# Reshaping a nanobody against a PqqD family protein

The starting design is a 126-residue nanobody modelled against a PqqD family protein from Sphingomonadales.

Target: MPGLQLQNRVVVNPAVLSTAVDGSVVLMDIESGRYFGFDPIATDIWTAIAQPCTIDSLCQDLAARYDAPIEQIRISVLAFLTDLQRKKLIEISPE

Starting nanobody: EVQLVESGGGVVQPGGSLRLSCAASGFIDDSDLLYWYRQAAGIERELIASILGGVITHYVDSVKGRFTISRDNSENTMYLQMNSLRAEDTGLYYCAKNDFDRDGYYSLRLEAFLVWGQGTLVTVSS

Co-folded model of the target and the binder:
């Protein structure tokens, strides 16, 4: 399966409900009935893509917030989002 | 399946330092979220630090500035450097990893979705 690219726009899957619990987020996929738990880092990413955005713009925001090298942020975020896409928690938005 | 084994716990005086290690038996990569938790007597496990991809880190206020989470992908190992230790840091320290391949549990807690190590004891006493 082709991997995500920095130019791709991603957005949370609208079939996934979320609720905050003690600084974390719990997700429920309505279609499967499965639950997922997100820590504060994953929650920051999830919140940032509640509306469609490019992966590159997300990476730039995270690099500034975490004061970290943009190239390492890009590698990590692409890998993480690819994992979420495989779980059907996010979608690629057309451009 | 990834298995996690903590080491490096021990007895230390207030103000001292310890470095905990968490060795993974399986492959971990940049997509993995890794965590340190601690559990003091009579208290539920508490998330204290998270890391994604070696550069994106989060800490609870009680350890921020004193503890540093890091990872070494070449060694399949995560670390927790603990400086300026206090008596209230005493507890059992666990490493954990996200596991999105688990079926949904009937739980509203992040901890139900993690793979856990067995813990290493840190005692801070004068």
């Amino acid at each position: 399966m082709p991997g995500l690219q920095l130019q791709n726009r991603v957005v949370v899957n609208p079939a996934v409900l979320s609720t905050a619990v003690d600084g974390s987020v719990v997700l429920m996929d309505i279609e499967s009935g499965r639950y997922f738990g997100f820590d504060p880092i994953a929650t920051d990413i999830w919140t940032a893509i509640a509306q469609p955005c490019t992966i590159d713009s997300l990476c730039q925001d995270l690099a500034a917030r975490y004061d970290a090298p943009i190239e390492q942020i890009r590698i990590s975020v692409l890998a993480f989002l690819t994992d979420l896409q495989r779980k059907k928690l996010i979608e690629i938005s057309p451009e | 399946e990834v298995q996690l084994v903590e080491s490096g716990g021990g007895v230390v005086q207030p103000g001292g330092s310890l470095r905990l290690s968490c060795a993974a038996s399986g492959f971990i990569d940049d997509s993995d979220l890794l965590y340190w938790y601690r559990q003091a007597a009579g208290i539920e496990r508490e998330l204290i630090a998270s890391i994604l991809g070696g550069v994106i880190t989060h800490y609870v206020d009680s350890v921020k500035g004193r503890f540093t989470i890091s990872r070494d992908n070449s060694e399949n190992t995560m670390y927790l450097q603990m400086n300026s230790l206090r008596a209230e840091d005493t507890g059992l320290y666990y490493c954990a990893k996200n596991d999105f391949d688990r079926d949904g549990y009937y739980s509203l807690r992040l901890e139900a979705f993690l793979v856990w190590g067995q813990g290493t004891l840190v005692t801070v006493s004068s």

All structures and binding outcomes here are computed rather than measured. Numbering runs sequentially along each chain, without an antibody scheme.

The nanobody straddles helices and strands. On the helical side, its Leu33 and Leu52 meet target Ile41 and Phe80, while its Ser50 hydrogen-bonds to target Asp39. CDR3 covers the strands, rests Phe100 among hydrophobic side chains, and forms salt bridges from Asp101 and Asp103 to target Lys87 and Arg34, respectively.

Each round swaps nanobody residues in the baseline, the best design so far.

## Round 1: Ser50 to Phe, Leu108 to Asn

Predicted affinity decreases sharply. In CDR2, phenylalanine cannot make serine's hydrogen bond to target Asp39, and in CDR3, polar asparagine replaces a hydrophobic partner for target Val26. The variant has no reliable pose, so these explanations are inferences.

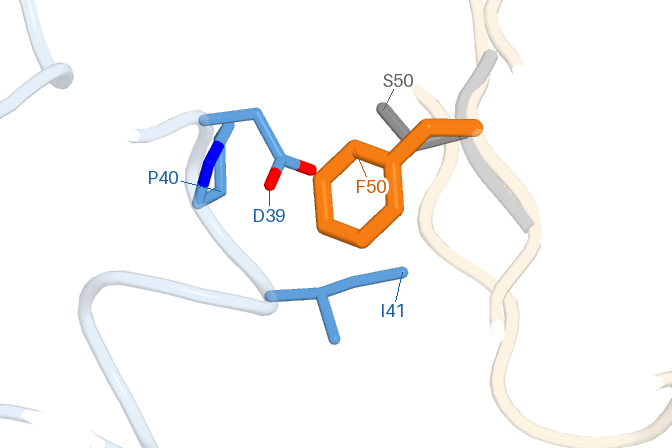
Ser50 to Phe is overlaid on the earlier pose near target Asp39 and Ile41, with the old side chain gray, the new orange and target residues blue. Dashes in these pictures mark polar contacts in a single prediction; the text follows the consensus of the predictions, so the two can differ.

## Round 2: Leu33 to Thr, Ser50 to Gly

This pair scores far below the baseline, and its placement is uncertain. Threonine in CDR1 probably covers target Ile41 and Phe80 less well than leucine, while glycine has no hydroxyl to offer target Asp39.

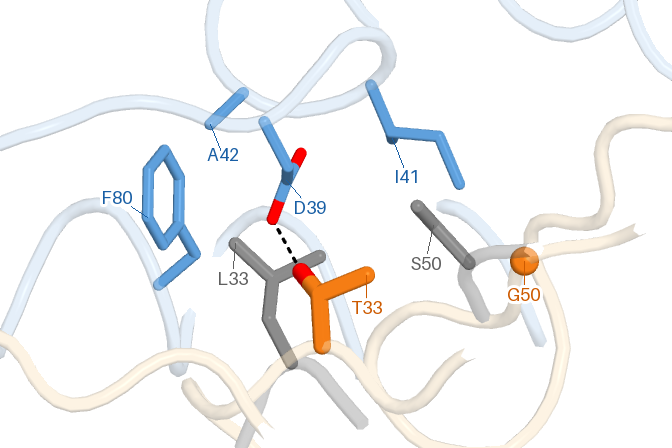
Leu33 to Thr and Ser50 to Gly appear with target Asp39, Ile41 and Phe80.

## Round 3: Ser31 to Leu, Tyr35 to Arg, Phe100 to Met

The calculation strongly disfavors these swaps and yields no dependable complex. Methionine may fit poorly where Phe100 meets target Phe36, Phe38 and Phe80. The two CDR1 swaps could also disturb contacts with target Ala79 and Asp39.

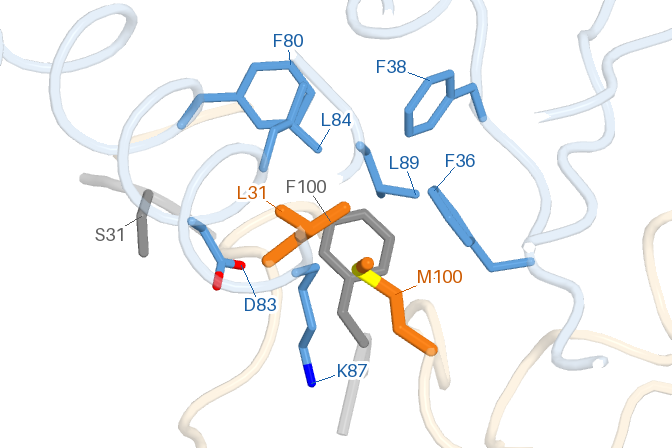
Phe100 to Met and Ser31 to Leu appear with target Phe36, Phe38 and Phe80.

## Round 4: Tyr35 to Pro, Ile56 to Arg, Tyr105 to Glu

Predicted binding is greatly reduced, with no clear pose. Ile56 in CDR2 nestles against target Ile41, Tyr66 and Ile73, a greasy patch likely to resist arginine's charge. Proline may also distort the nanobody backbone, while Tyr105 has little contact to lose.

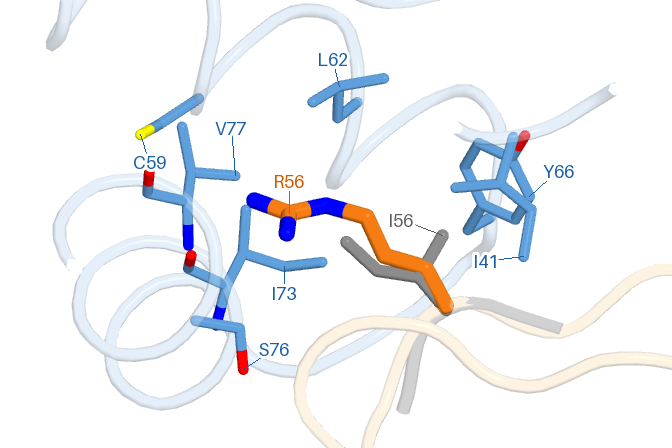
Ile56 to Arg is overlaid on the earlier pose near target Ile41, Tyr66 and Ile73.

## Round 5: Gly54 to Asn, Arg102 to Tyr

These swaps are predicted to boost binding, and both enter the baseline. Neither old residue touches the target consistently. Tyr102 in CDR3 now lies against target Tyr35 and makes a backbone hydrogen bond to target Arg34, while Asn54 in CDR2 grazes target Gln72 and Ser76.

Nanobody Tyr106 also reaches target Tyr35. The added aromatic packing plausibly outweighs losses elsewhere, including the hydrogen bond from Gly53 to target Ser76.

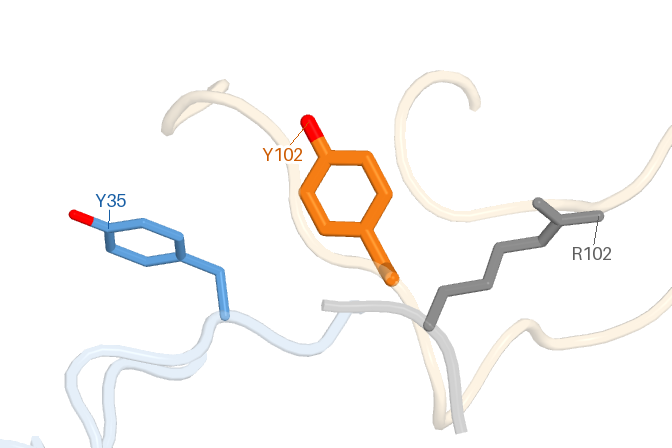
Arg102 to Tyr is shown beside target Tyr35.

## Round 6: Asp30 to Ser, Ile56 to Tyr, Tyr106 to Pro

Predicted affinity drops steeply, and the nanobody cannot be placed reliably. Tyrosine may be too bulky for the site Ile56 occupies, and proline removes the ring lying on target Val26 and Tyr35. Nanobody Asp30 makes only glancing contacts in the baseline.

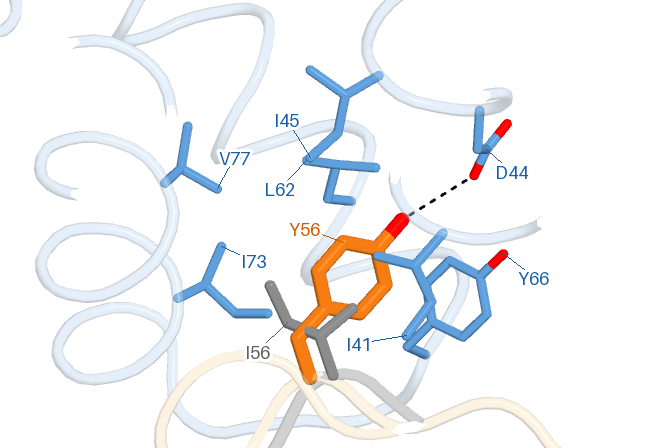
Ile56 to Tyr appears with target Ile41, Tyr66 and Ile73.

## Round 7: Ile56 to Val, Phe113 to Thr

The variant scores far below the baseline, without a trustworthy pose. Both swaps shrink hydrophobic side chains. Phe113 in CDR3 spans target Val26 and Tyr35 through Gly37, a strand surface that threonine probably cannot cover.

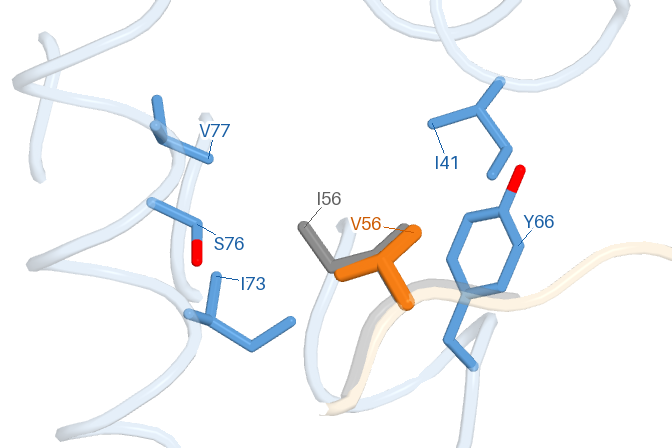
Ile56 to Val is drawn with target Ile41, Tyr66 and Ile73.

## Round 8: Tyr35 to His, Gly53 to Arg, Ile56 to Phe

Together these are predicted to diminish binding greatly, and the nanobody sits differently. Its residue 35 leaves target Asp39, Arg53 reaches target Gly3 and Leu4, and Phe56 meets target Ile75 and Leu78. Larger CDR2 side chains may not fit the original arrangement.

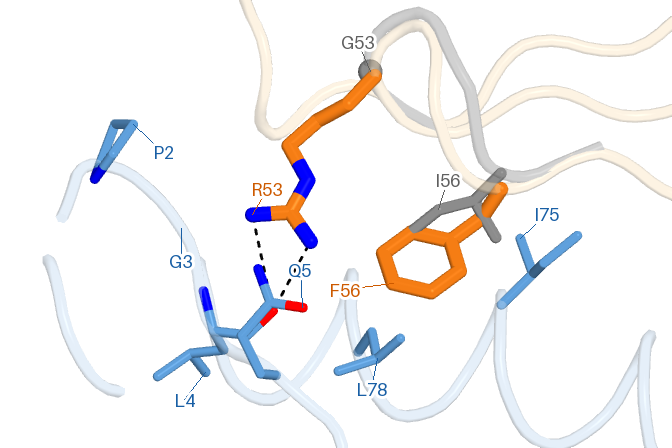
Ile56 to Phe and Gly53 to Arg appear near target Gly3, Leu4, Ile75 and Leu78, with the old binder overlaid on the new pose.

## Round 9: Ser31 to Glu, Leu52 to Gln, Asp103 to Glu

This set is heavily disfavored by the calculation, leaving the pose unresolved. Glutamine would bring a polar amide to target Ile41 and Phe80, and Glu31 might repel target Asp83. Nanobody Asp103 already lacks a lasting contact in this baseline.

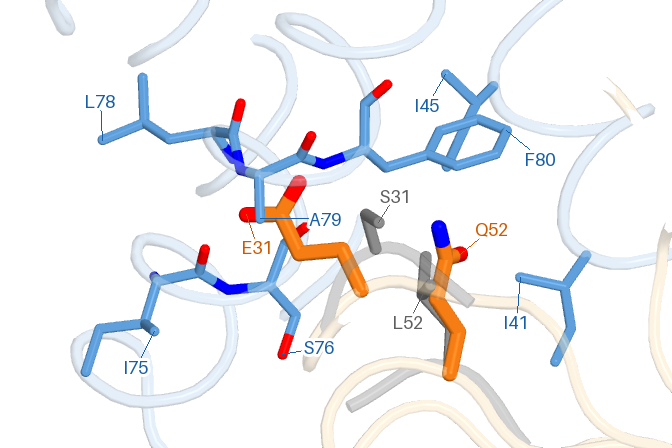
Leu52 to Gln and Ser31 to Glu are overlaid on the earlier pose near target Ile41, Ala79 and Phe80.

## Round 10: Leu33 to Ala, Asn54 to Gln

Predicted binding is much weaker, and no convincing pose emerges. Alanine probably leaves a gap where Leu33 meets target Ile41, Ala42 and Phe80, although the peripheral swap at 54 may contribute.

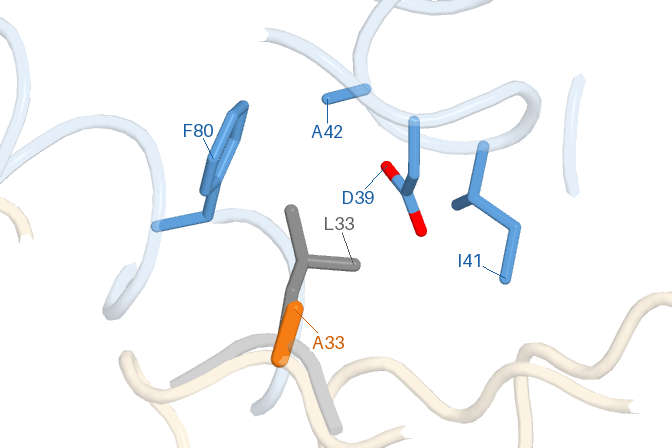
Leu33 to Ala appears with target Ile41, Ala42 and Phe80.

## Round 11: Ser31 to Gly, Asp103 to Ser, Tyr106 to Phe

Predicted affinity increases, and all three swaps carry forward. Where Ser31 presses on target Ala79, glycine skims the helix. Ser103 gains contact with target Arg34, and Phe106 stays on target Tyr35.

Nanobody Tyr35 and Asn98 gain hydrogen bonds to target Asp39 and the Gly37 backbone, respectively, while Tyr102 loses its bond to target Arg34. A small resettling of the loops may explain the gain.

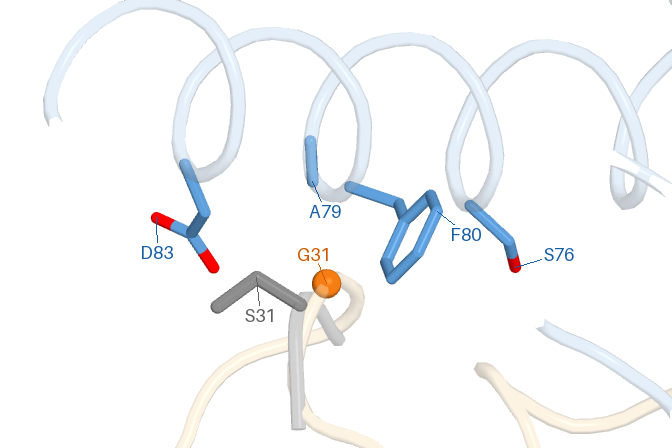
Ser31 to Gly is shown with target Ser76, Ala79, Phe80 and Asp83.

## Round 12: Leu33 to Lys, Phe100 to Gln

The pair scores far below the baseline. Lys33 loses leucine's contact with target Ile41. Gln100 makes a backbone hydrogen bond to target Lys87 but gives up packing against target Phe36, Phe38 and Phe80. Polar groups seem a poor exchange for this hydrophobic contact.

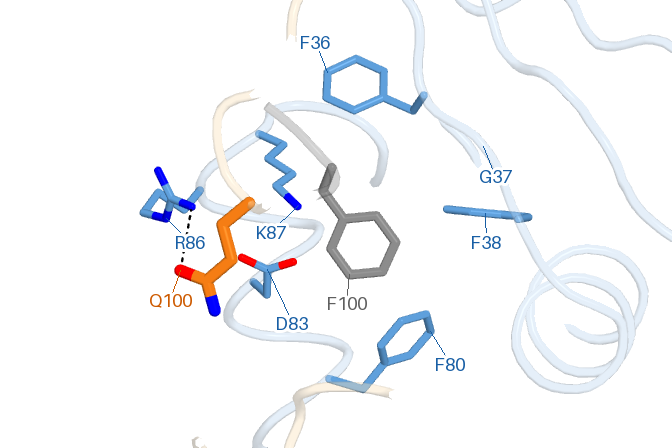
Phe100 to Gln appears with target Phe36, Phe38, Phe80 and Lys87.

## Round 13: Asp30 to Thr, Ser50 to Glu

Predicted binding is sharply reduced. Glu50 replaces the hydrogen bond to target Asp39 with a nearby negative charge, making repulsion a likely cause. In CDR1, Thr30 also loosens the contact with target Ile75.

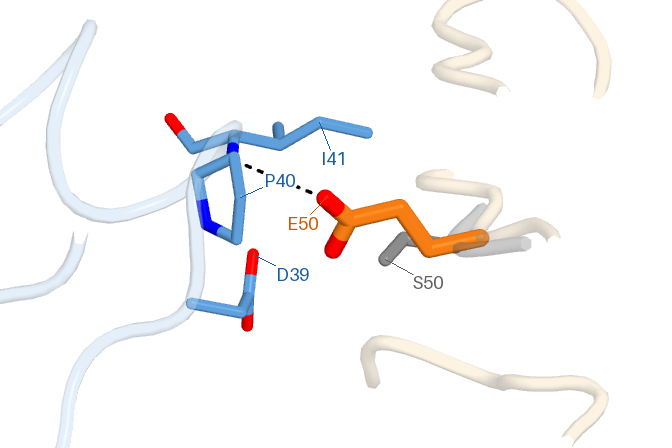
Ser50 to Glu is drawn beside target Asp39, Pro40 and Ile41.

## Round 14: His58 to Tyr, Leu108 to Ile

The calculation favors this variant, which becomes the baseline. Tyr58 in CDR2 keeps histidine's partners, target Pro40 and Ile41, perhaps covering them better with its larger ring. Ile108 eases away from target Val21 and Val26.

Framework Leu47 now meets target Pro40, and Phe100 gains a backbone hydrogen bond to target Arg34, though nanobody Tyr35 loses its bond to target Asp39. Neither swap can take sole credit.

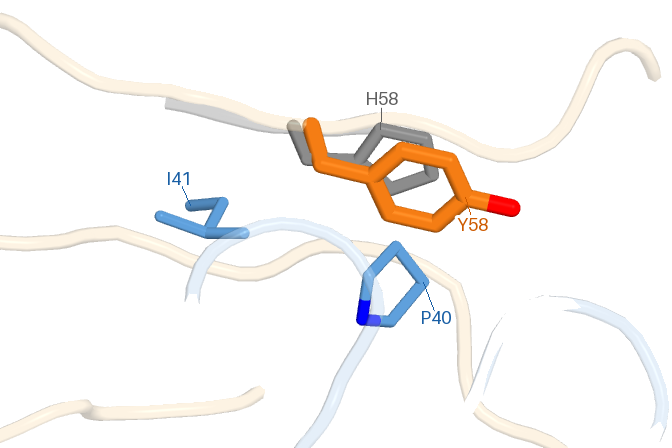
His58 to Tyr appears with target Pro40 and Ile41.

## Round 15: Val55 to Ala, Leu110 to Pro, Phe113 to Met

A large decrease in predicted affinity follows. Ala55 in CDR2 loses target Ala68 and Ile73, and Pro110 in CDR3 leaves target Gly37 through Asp39 for Val21, Ser24 and Val26. Met113 keeps its partners but has no ring. Lost packing apparently outweighs new contacts, including a salt bridge from Asp101 to target Arg34.

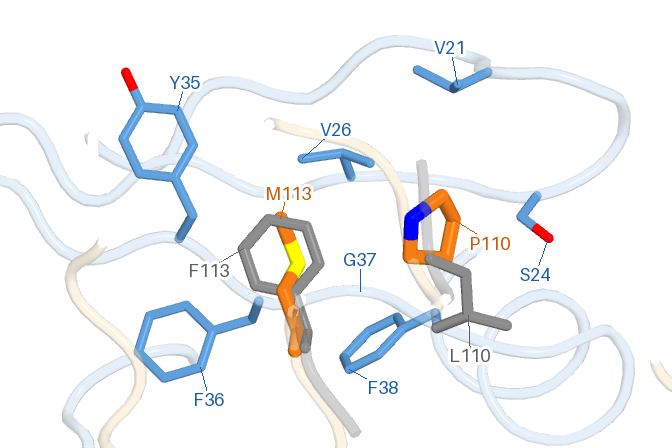
Phe113 to Met and Leu110 to Pro appear with target Val26 and Tyr35 through Phe38.

## Round 16: Ser103 to Asp, Leu110 to Pro

Predicted binding is reduced. Asp103 only brushes target Arg34, without restoring the starting salt bridge. Pro110 again leaves target Gly37 through Asp39, and Phe100 loses its hydrogen bond to target Arg34, suggesting that leucine helps position CDR3.

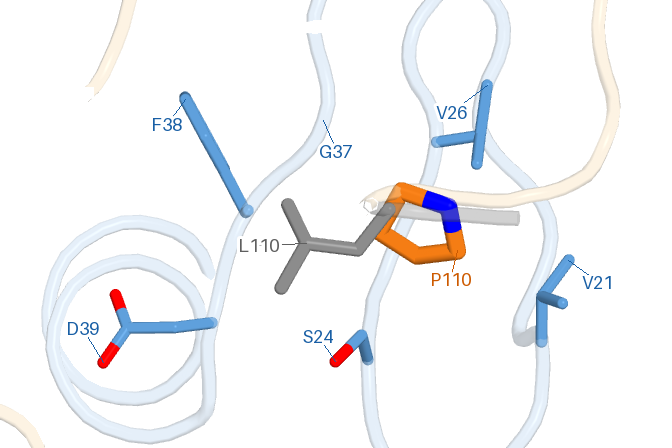
Leu110 to Pro is shown with target Ser24, Val26 and Gly37 through Asp39.

## Round 17: Gly31 to Ser, Ser107 to Asn

These swaps score far below the baseline. Ser31 regains target Ala79 as Asp30 loses target Ile75, and residue 107 in CDR3 still just grazes target Val26. Nanobody Asp29 and Asp32 no longer crowd target Asp83, which should help, so the contacts do not readily explain the drop.

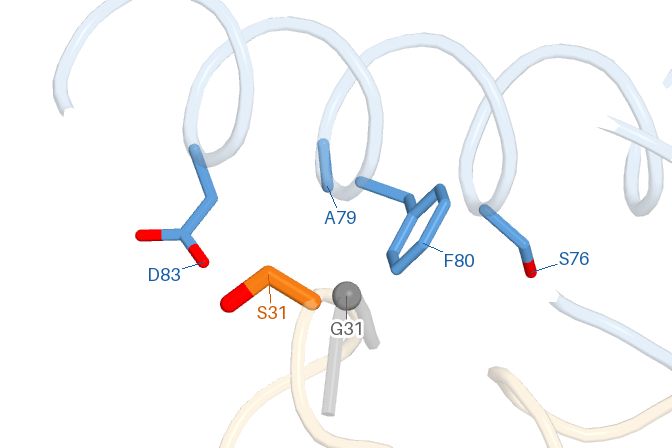
Gly31 to Ser appears with target Ser76, Ala79, Phe80 and Asp83.

## The resulting design

The round 14 design is the best overall, with predicted binding far above the start. It carries Ser31 to Gly, Gly54 to Asn, His58 to Tyr, Arg102 to Tyr, Asp103 to Ser, Tyr106 to Phe and Leu108 to Ile, and its interface is modelled with confidence.

Final nanobody: EVQLVESGGGVVQPGGSLRLSCAASGFIDDGDLLYWYRQAAGIERELIASILGNVITYYVDSVKGRFTISRDNSENTMYLQMNSLRAEDTGLYYCAKNDFDYSGYFSIRLEAFLVWGQGTLVTVSS

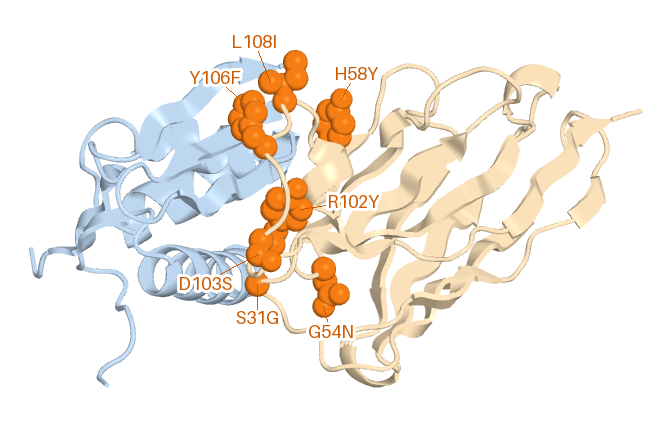
The final complex shows the target in pale blue, the nanobody in pale orange and changed side chains as orange spheres.

## What this target wants

Every round combines swaps, so preferences at single positions are inferred. On the helical side, the predictions favor aliphatic nanobody residues: Leu33 and Leu52 against target Ile41 and Phe80, and Val55 and Ile56 against target Ile73. They also favor a small hydrogen-bond donor, Ser50, facing target Asp39.

In CDR3, they favor Phe100 between the target's helix and strand, Leu110 over target Gly37 through Asp39, and aromatic rings at 106 and 113 beside target Tyr35. Predicted gains come with this core intact and its edges adjusted, including glycine at 31 and tyrosines at 58 and 102.

The calculation disfavors designs that make the hydrophobic core polar, resize Ile56, put proline at contact positions or place an acid beside target Asp39.